Recognition of a Croceicoccus thioesterase domain by a nanobody

The surface this nanobody covers on its target, a thioesterase domain-containing protein from Croceicoccus, takes in the N-terminal strand, a nearby helix and the loop that follows that helix. All structures and outcomes described here come from model predictions rather than experiments.

Target sequence: MTWTIGAADHFVGSVLGRLFVRAESDGCARVRLEPLEHHRNVNGVYHGGAILSLIDSAIFPATMLLTGKTDLNVATIDLQTQFVAPGDLDRPLDALVTLTRETGRMTFTRGVVVQDDDVVASFTALQRKIAG

Starting nanobody: QVQLQESGGGVVGPGGSLRLACAFSGRTSALGPMAWFRQTPGEERDFVAAILLLIGMISYGDFVEGRFTITRDNAKNTVNLQMNFLKPEDTADYYCAASNGFHNGYDFAYWGQGTQVTVSS

A model of the two together, with the target as the first chain:
């Protein structure tokens, strides 16, 4: 089942556009950003801010899909990203999110942003659970 | 522990519109996705639309083709399905369903009684 976010969220909808979300058979979640012209930086590739915004917006829906917990609400405490290659605006970006660990109070996530098999960025993140 | 009640079904001509509502009550804080399904007699249920209540994440069945919109009304505890440009093929019983949030997908454990939509030509 593929999910869509961004239609009701002012930041995501206006900055990124619609995001497509699904669980993968290998235990990660895929969050896809379709290119829009305002994602382009001065060098003609995906703006680093668009990539960061995709990662940040992907973590919560990915965590819900990967845990299956629908009352799990989280806030991001830390996000670290390495930009390892430019993103080609002729193709979508996919954030592939993995849940590294869930504890009583925290979730630990990691992943990559890819275009097909080409790695554009890598990231790690930490979320604190908010009482539901 | 969750009760679901559909409303808004009826008879319309082709190209018409209907708005279905699903009122939900009971132990709702742990609900997974809420969904609309449809069924014609002798057929399996077809997925129409779903929404994850906490974050408003939405999915549609392929046949919807942008004609239907699922929304949540927090003030009324309803999930609504706006159906536009209705076709005779949309004639069915429409069911509201809710998941209990099981891991490994969304098992819809709670079902309403259904509301009939008829698109006559």
């Amino acid at each position: 089942m593929t999910w869509t976010i961004g239609a009701a969220d002012h930041f995501v909808g206006s900055v990124l556009g619609r995001l497509f979300v699904r669980a993968e058979s290998d235990g990660c979640a895929r969050v896809r950003l379709e290119p829009l012209e305002h994602h382009r930086n001065v060098n003609g590739v995906y703006h680093g801010g668009a990539i960061l915004s995709l990662i940040d917006s992907a973590i919560f829906p990915a965590t819900m899909l990967l845990t299956g917990k629908t009352d799990l609400n989280v806030a991001t405490i830390d996000l670290q990203t390495q930009f390892v290659a430019p993103g080609d605006l002729d193709r979508p970006l996919d954030a592939l999110v993995t849940l590294t660990r869930e504890t009583g109070r925290m979730t630990f996530t990691r992943g990559v942003v890819v275009q097909d098999d080409d790695v554009v960025a890598s990231f790690t993140a930490l979320q604190r659970k908010i009482a539901g | 522990q969750v009760q679901l009640q559909e409303s808004g079904g009826g008879v319309v001509g082709p190209g018409g519109s209907l708005r279905l509502a699903c009122a939900f009550s009971g132990r709702t804080s742990a609900l997974g996705p809420m969904a609309w399904f449809r069924q014609t007699p002798g057929e399996e249920r077809d997925f129409v639309a779903a929404i994850l209540l906490l974050i408003g994440m939405i999915s549609y069945g392929d046949f919807v083709e942008g004609r239907f919109t699922i929304t949540r009304d927090n003030a009324k505890n309803t999930v609504n399905l706006q159906m536009n440009f209705l076709k005779p093929e949309d004639t069915a019983d429409y069911y509201c369903a809710a998941s209990n949030g099981f891991h490994n997908g969304y098992d819809f454990a709670y079902w309403g009684q259904g509301t009939q939509v008829t698109v006559s030509s």

Residues are numbered sequentially along each chain, not by an antibody scheme. At the start, the binder's CDR2 lays L54, I55 and M57 across a hydrophobic patch that includes target W3, F60, P61 and M64, while CDR1 hydrogen-bonds to target T70. Each candidate is made from, and compared with, the working design, the best so far.

The first candidate carries L31→V and G32→Y in CDR1, and what they are predicted to do to binding is weaken it. V31 keeps the backbone hydrogen bond to target T70 and adds contact with D71, but Y32 finds no steady partner. Meanwhile binder A30 loses its bond to target T70, and binder P33 leaves target W3. The starting nanobody remains the working design.

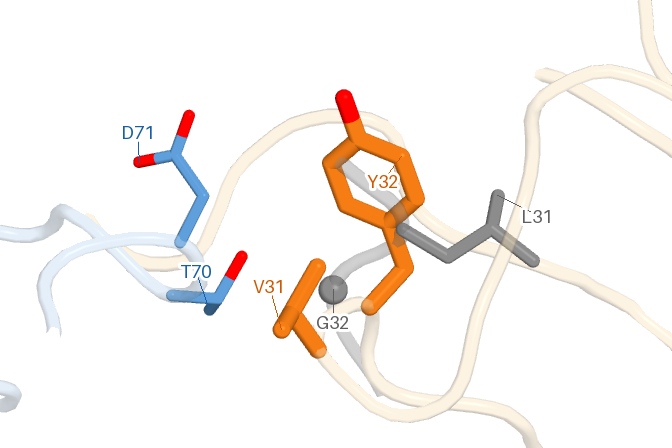
L31→V and G32Y are shown by target T70 and D71, the old binder laid onto the new pose, with old side chains gray, new ones orange and target residues blue. Here and below, any dashes link polar atoms that lie close in one sampled model; some don't hold up in repeat predictions, and the text doesn't count them.

For P33→L in CDR1 and G105→L in CDR3, the computed effect on binding is strongly favorable. L33 rests against target W3 as the proline did, and L105 reaches target M1, where glycine had no steady contact. Binder L52 and N100 also engage target T70, and binder I55 meets target I5. Added hydrophobic contact plausibly helps, though neither leucine can be credited alone. Both are carried forward.

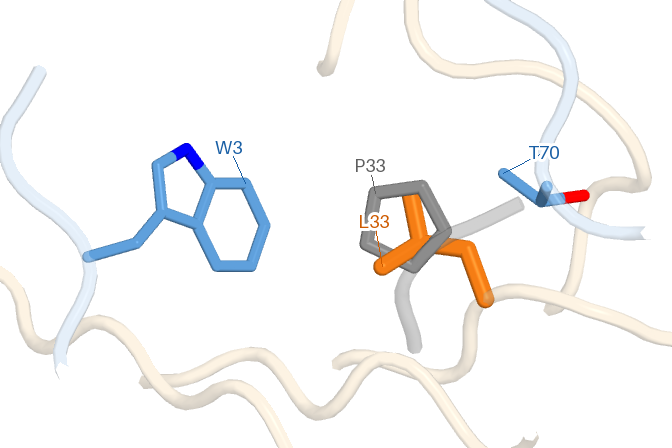
P33→L is shown with target W3 and T70.

Introduced into this binder, L52→V in CDR2 and F102→I in CDR3 are a predicted improvement for binding. V52 retains target M64 and T70 and adds W3. I102 trades contact with target M64 for G68, keeping L65, T70 and the main-chain hydrogen bond with G68. The smaller, branched side chains may fit more neatly here, and both join the working design.

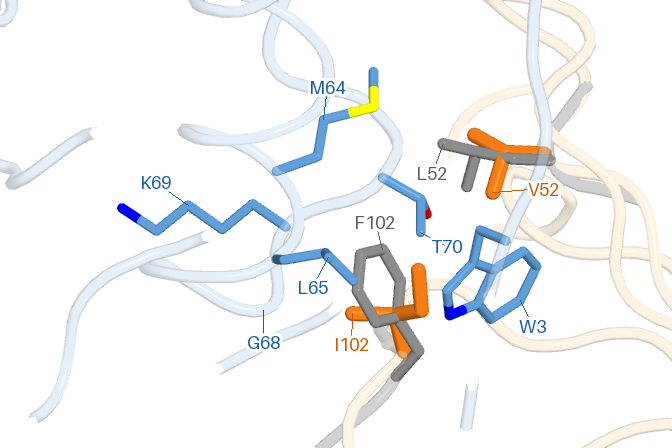
F102→I and L52→V are shown among target W3, M64, L65, G68 and T70.

If the binder takes on I55→R and S59→V in CDR2 with L105→T in CDR3, its engagement is expected to be impaired. R55 hydrogen-bonds to target N73 but keeps only F60 of the isoleucine's hydrophobic partners. V59 has no hydroxyl to bond with the backbone of target T2, and T105 lets go of target M1. The new polar contact apparently cannot repay these losses, and the candidate is dropped.

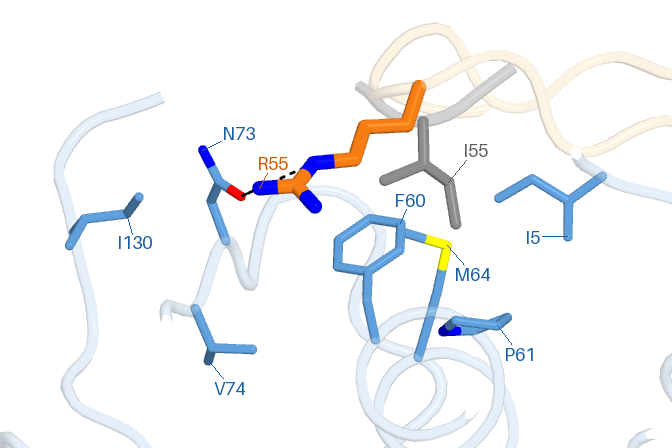
I55→R is shown with target I5, F60, P61, M64 and N73.

After the CDR3 mutations N100→L, G101→R and H103→D, predicted binding is improved. L100 adds a main-chain hydrogen bond with target T70 and leans on D71. Where glycine only grazed the surface, R101 bonds to the backbone of target T67 and G68, a natural role for arginine at a helix end, where carbonyls lie exposed. D103 still touches target G68 but lacks the histidine's bonds to the L65 and G68 backbone. All three mutations are kept.

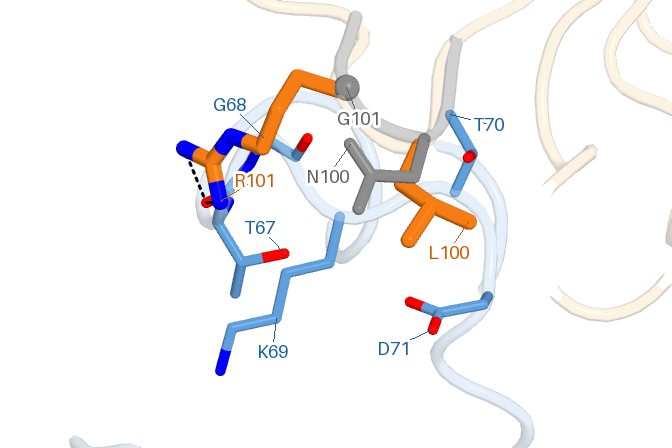
N100→L and G101→R are shown along target residues T67 to D71.

What A50→S and L54→W in CDR2 do to modelled binding is weaken it sharply. S50 meets target W3 as alanine did, but W54 holds only F60 of the leucine's target partners F60, M64 and N73. Binder V52 and I102 also lose target T70, suggesting that the bulky indole disturbs the wider fit. The working design stands.

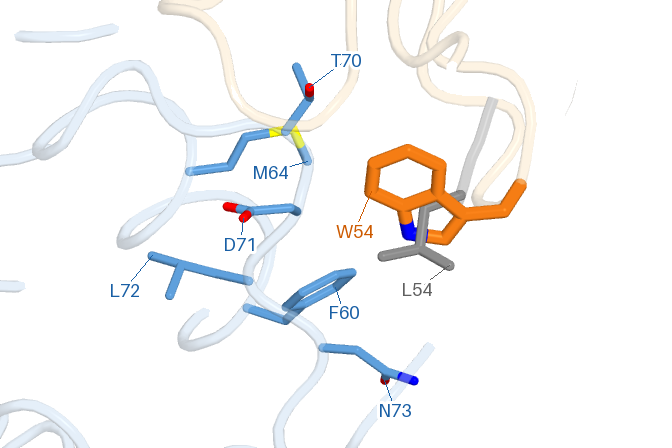
L54→W is shown with target F60, M64, T70 and N73.

The predicted effect of R101→Y and I102→Y on binding is strongly unfavorable. Y101 lies against target D71 without the arginine's hydrogen bonds. In the working design I102 touches target W3, L65, G68 and T70, whereas Y102 has no lasting contact, and binder L100 loses its bonds to T70. Since phenylalanine was accommodated at 102, an aromatic ring alone is unlikely to be the obstacle. Neither tyrosine is kept.

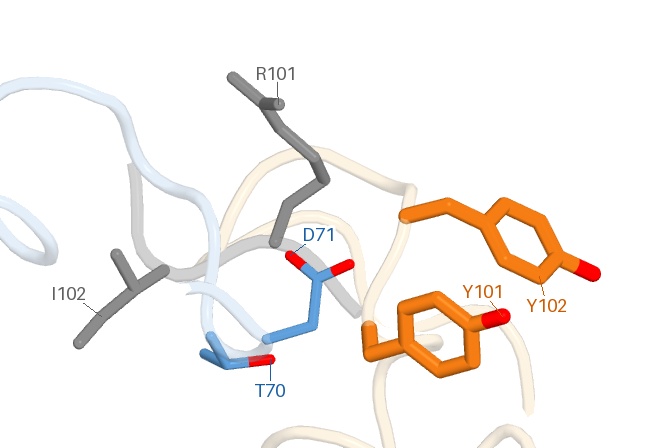
R101→Y and I102→Y are shown by target T70 and D71, the old binder laid onto the new pose.

Introduced together, I55→H, M57→A and R101→W are a large setback for predicted binding. They replace two hydrophobic side chains that covered target W3, V21, F60, P61 and M64, along with the arginine at the helix end. This candidate cannot be placed reliably on the target, so its new contacts are unknown, and it is set aside.

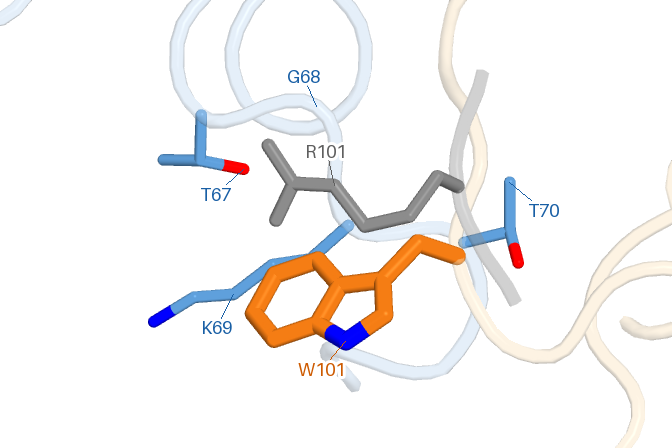
R101→W is shown by target residues T67 to T70, the variant laid onto the earlier design's pose.

If the binder takes on L33→K, I58→T and L105→P, one in each CDR, its engagement is expected to be greatly impaired. T58 preserves the main-chain bond with target T4, and P105 still meets M1. K33, however, only brushes target W3, and binder V52 loses target M64 and T70. A charge may be unwelcome in this hydrophobic cluster. None of the three is retained.

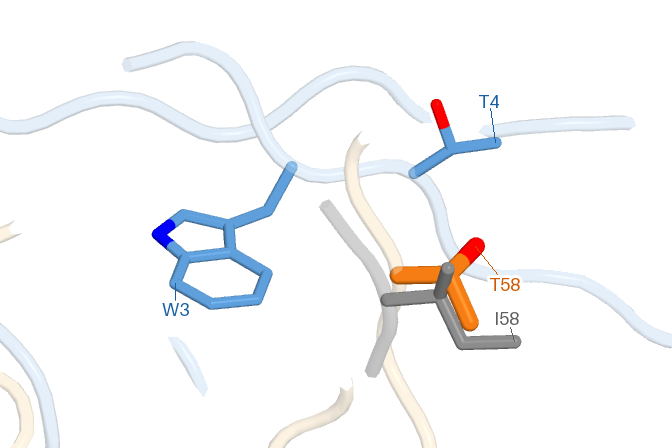
I58→T is shown with target W3 and T4.

After I55→V, I58→F and I102→H, computed binding is much reduced. F58 keeps the bond with target T4 and adds packing there, but V55 loses target P61 and M64, and H102 leaves the isoleucine's site to bond with target D71. The whole pose shifts, and binder L54 loses its hold on the helix. The working design is unchanged.

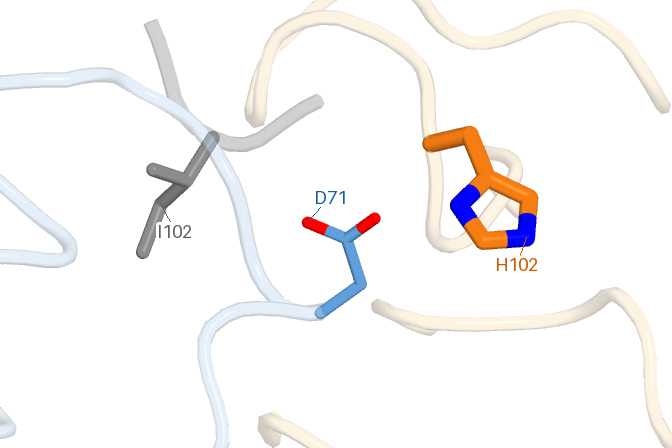
I102→H is shown with target D71, the old binder laid onto the new pose.

What L100→S, I102→W and D103→H are predicted to do to binding is weaken it. S100 keeps the backbone bonds to target T70 but loses D71, and H103 comes away from G68. W102 reproduces the isoleucine's contacts, yet neighboring R101 loses its bonds to target T67 and G68. The site seems able to hold a large hydrophobic ring, perhaps at a cost to the surrounding loop. The candidate is dropped.

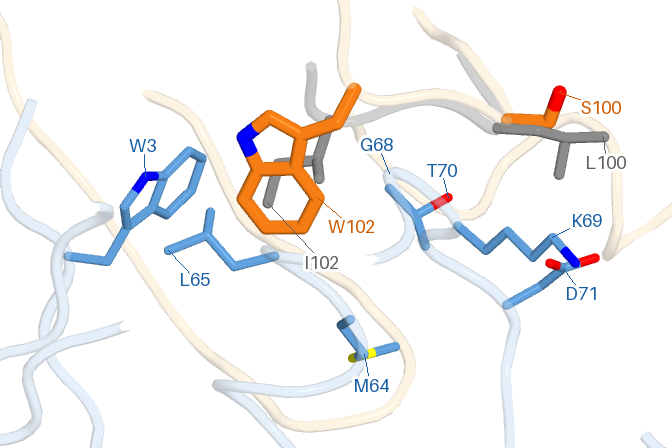
I102→W and L100→S are shown among target W3, L65, G68, T70 and D71.

For G32→Y and L54→V, the modelled effect on binding is unfavorable. Y32 merely skims target T70, as glycine did, while V54 gives up target F60 and N73 and scarcely reaches M64. Valine is probably too short here, and new contacts from binder L31 to target T70 and D71 do not appear to compensate. Neither mutation is kept.

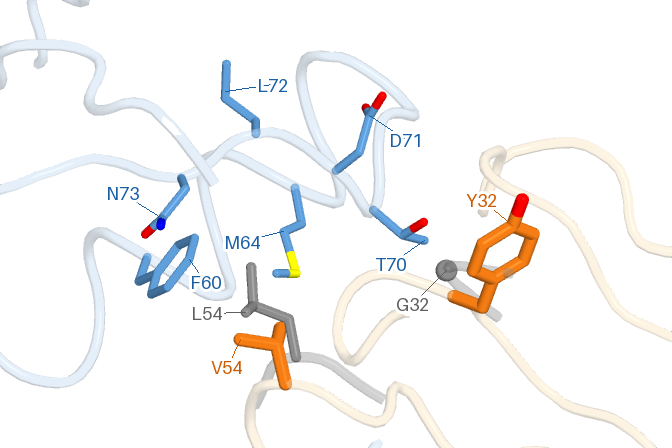
L54→V and G32→Y are shown with target F60, M64, T70 and N73.

Introduced into the working design, G32→E and S59→M are a setback for predicted binding. Both add packing, E32 against target T70 and D71, and M59 against target T2. But the serine's hydrogen bond to the T2 backbone disappears, framework residue F47 of the binder leaves target M1, and binder R101 loses its bond to target G68. Placing glutamate beside an aspartate may also cost something. The pair is discarded.

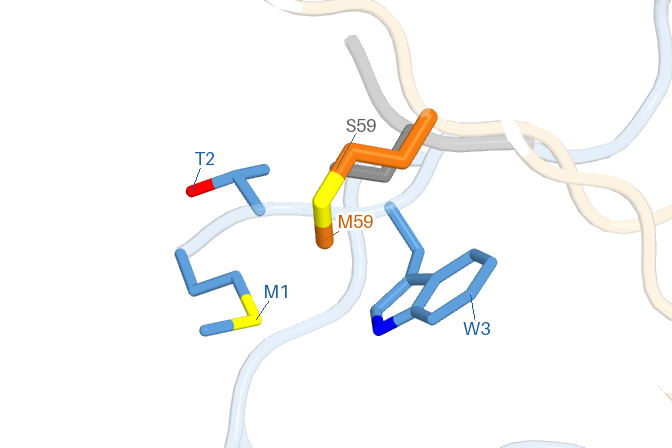
S59→M is shown with target M1, T2 and W3.

If the binder takes on S59→N, L100→Y and D103→I, its engagement is expected to be impaired. Y100 retains the backbone bonds to target T70 but not the contact with D71, and I103 loses G68. N59, although polar, also fails to bond with target T2, which suggests that serine's short reach matters. The working design stays as it is.

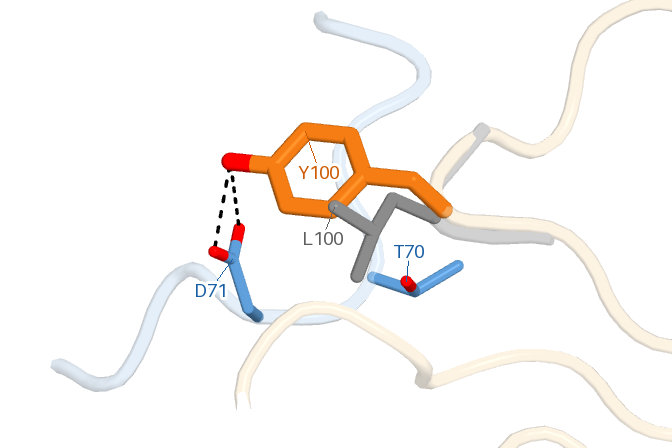
L100→Y is shown with target T70 and D71.

After I55→P and R101→K, predicted binding is sharply reduced. P55 loses target P61, and its neighbor L54 loses target M64, possibly because proline constrains the loop. K101 keeps the positive charge but not the bonds to target T67 and G68, so arginine's contacts seem to depend on its several hydrogen-bond donors. Neither mutation is adopted.

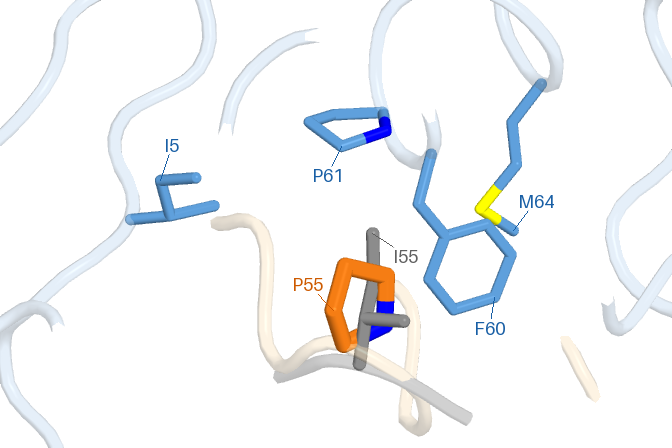
I55→P is shown with target I5, F60, P61 and M64.

The computed effect of G32→S and I102→K on binding is strongly unfavorable. S32 gains a hydrogen bond to target T70, but K102 abandons the site around target L65 and only grazes D71, while binder L100 loses T70 and D71. As with tyrosine and histidine, a more polar side chain at 102 appears to unseat CDR3. The candidate is set aside.

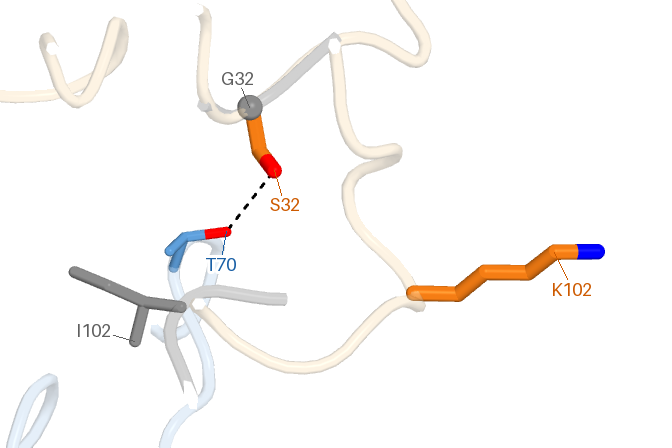
I102→K and G32→S are shown by target T70, the old binder laid onto the new pose.

Introduced together, L54→I and I55→L are a roughly neutral change for predicted binding. I54 keeps target F60 and N73 but loses M64, while L55 holds target F60, P61 and M64 and adds I5. The patch seems to tolerate exchanges that conserve size and hydrophobicity. With no clear gain, the working design is retained.

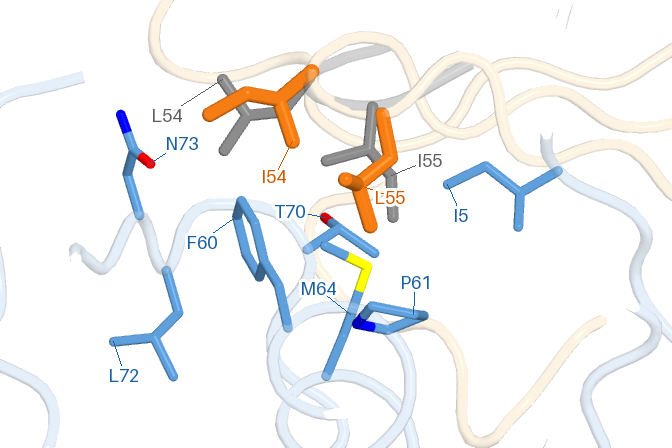
L54→I and I55→L are shown among target I5, F60, P61, M64 and N73.

The best design overall combines P33→L, L52→V, N100→L, G101→R, F102→I, H103→D and G105→L. It is predicted to bind far better than the starting nanobody, and its interface is modelled with confidence.

Final sequence: QVQLQESGGGVVGPGGSLRLACAFSGRTSALGLMAWFRQTPGEERDFVAAIVLLIGMISYGDFVEGRFTITRDNAKNTVNLQMNFLKPEDTADYYCAASLRIDNLYDFAYWGQGTQVTVSS

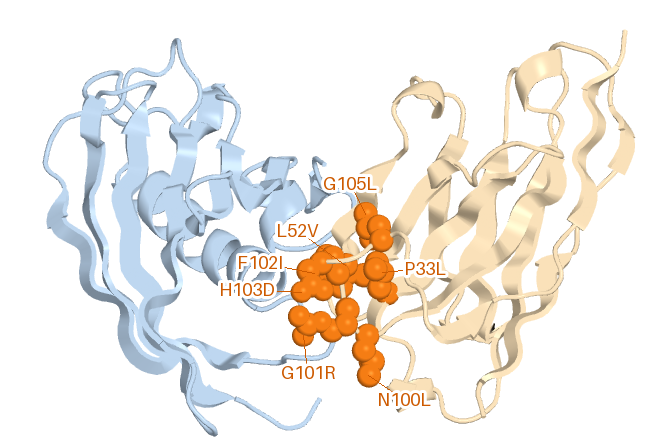
The whole final complex is shown with the target pale blue, the binder pale orange and the side chains that differ from the start as orange spheres.

Against this target, the predictions favor medium-sized hydrophobic side chains over the strand and helix. Binder L33, A50, V52 and M57 surround target W3, binder L54 and I55 cover target F60 and M64, and binder F47 and L105 meet target M1. Binder I102 bridges target W3, L65 and the loop beyond the helix.

Around this core, they favor hydrogen bonds to the target's backbone. The binder's main chain at 58, 100 and 102 pairs with target T4, T70 and G68 respectively, with leucine at 100 also reaching D71. Serine at 59 bonds to target T2, and arginine at 101 to target T67 and G68.

They disfavor polar or charged side chains at binder positions 33, 55 and 102, much larger or smaller ones at 54, valine or proline at 55, and replacement of S59 or R101. Because every candidate combines mutations, these single-position preferences remain inferences.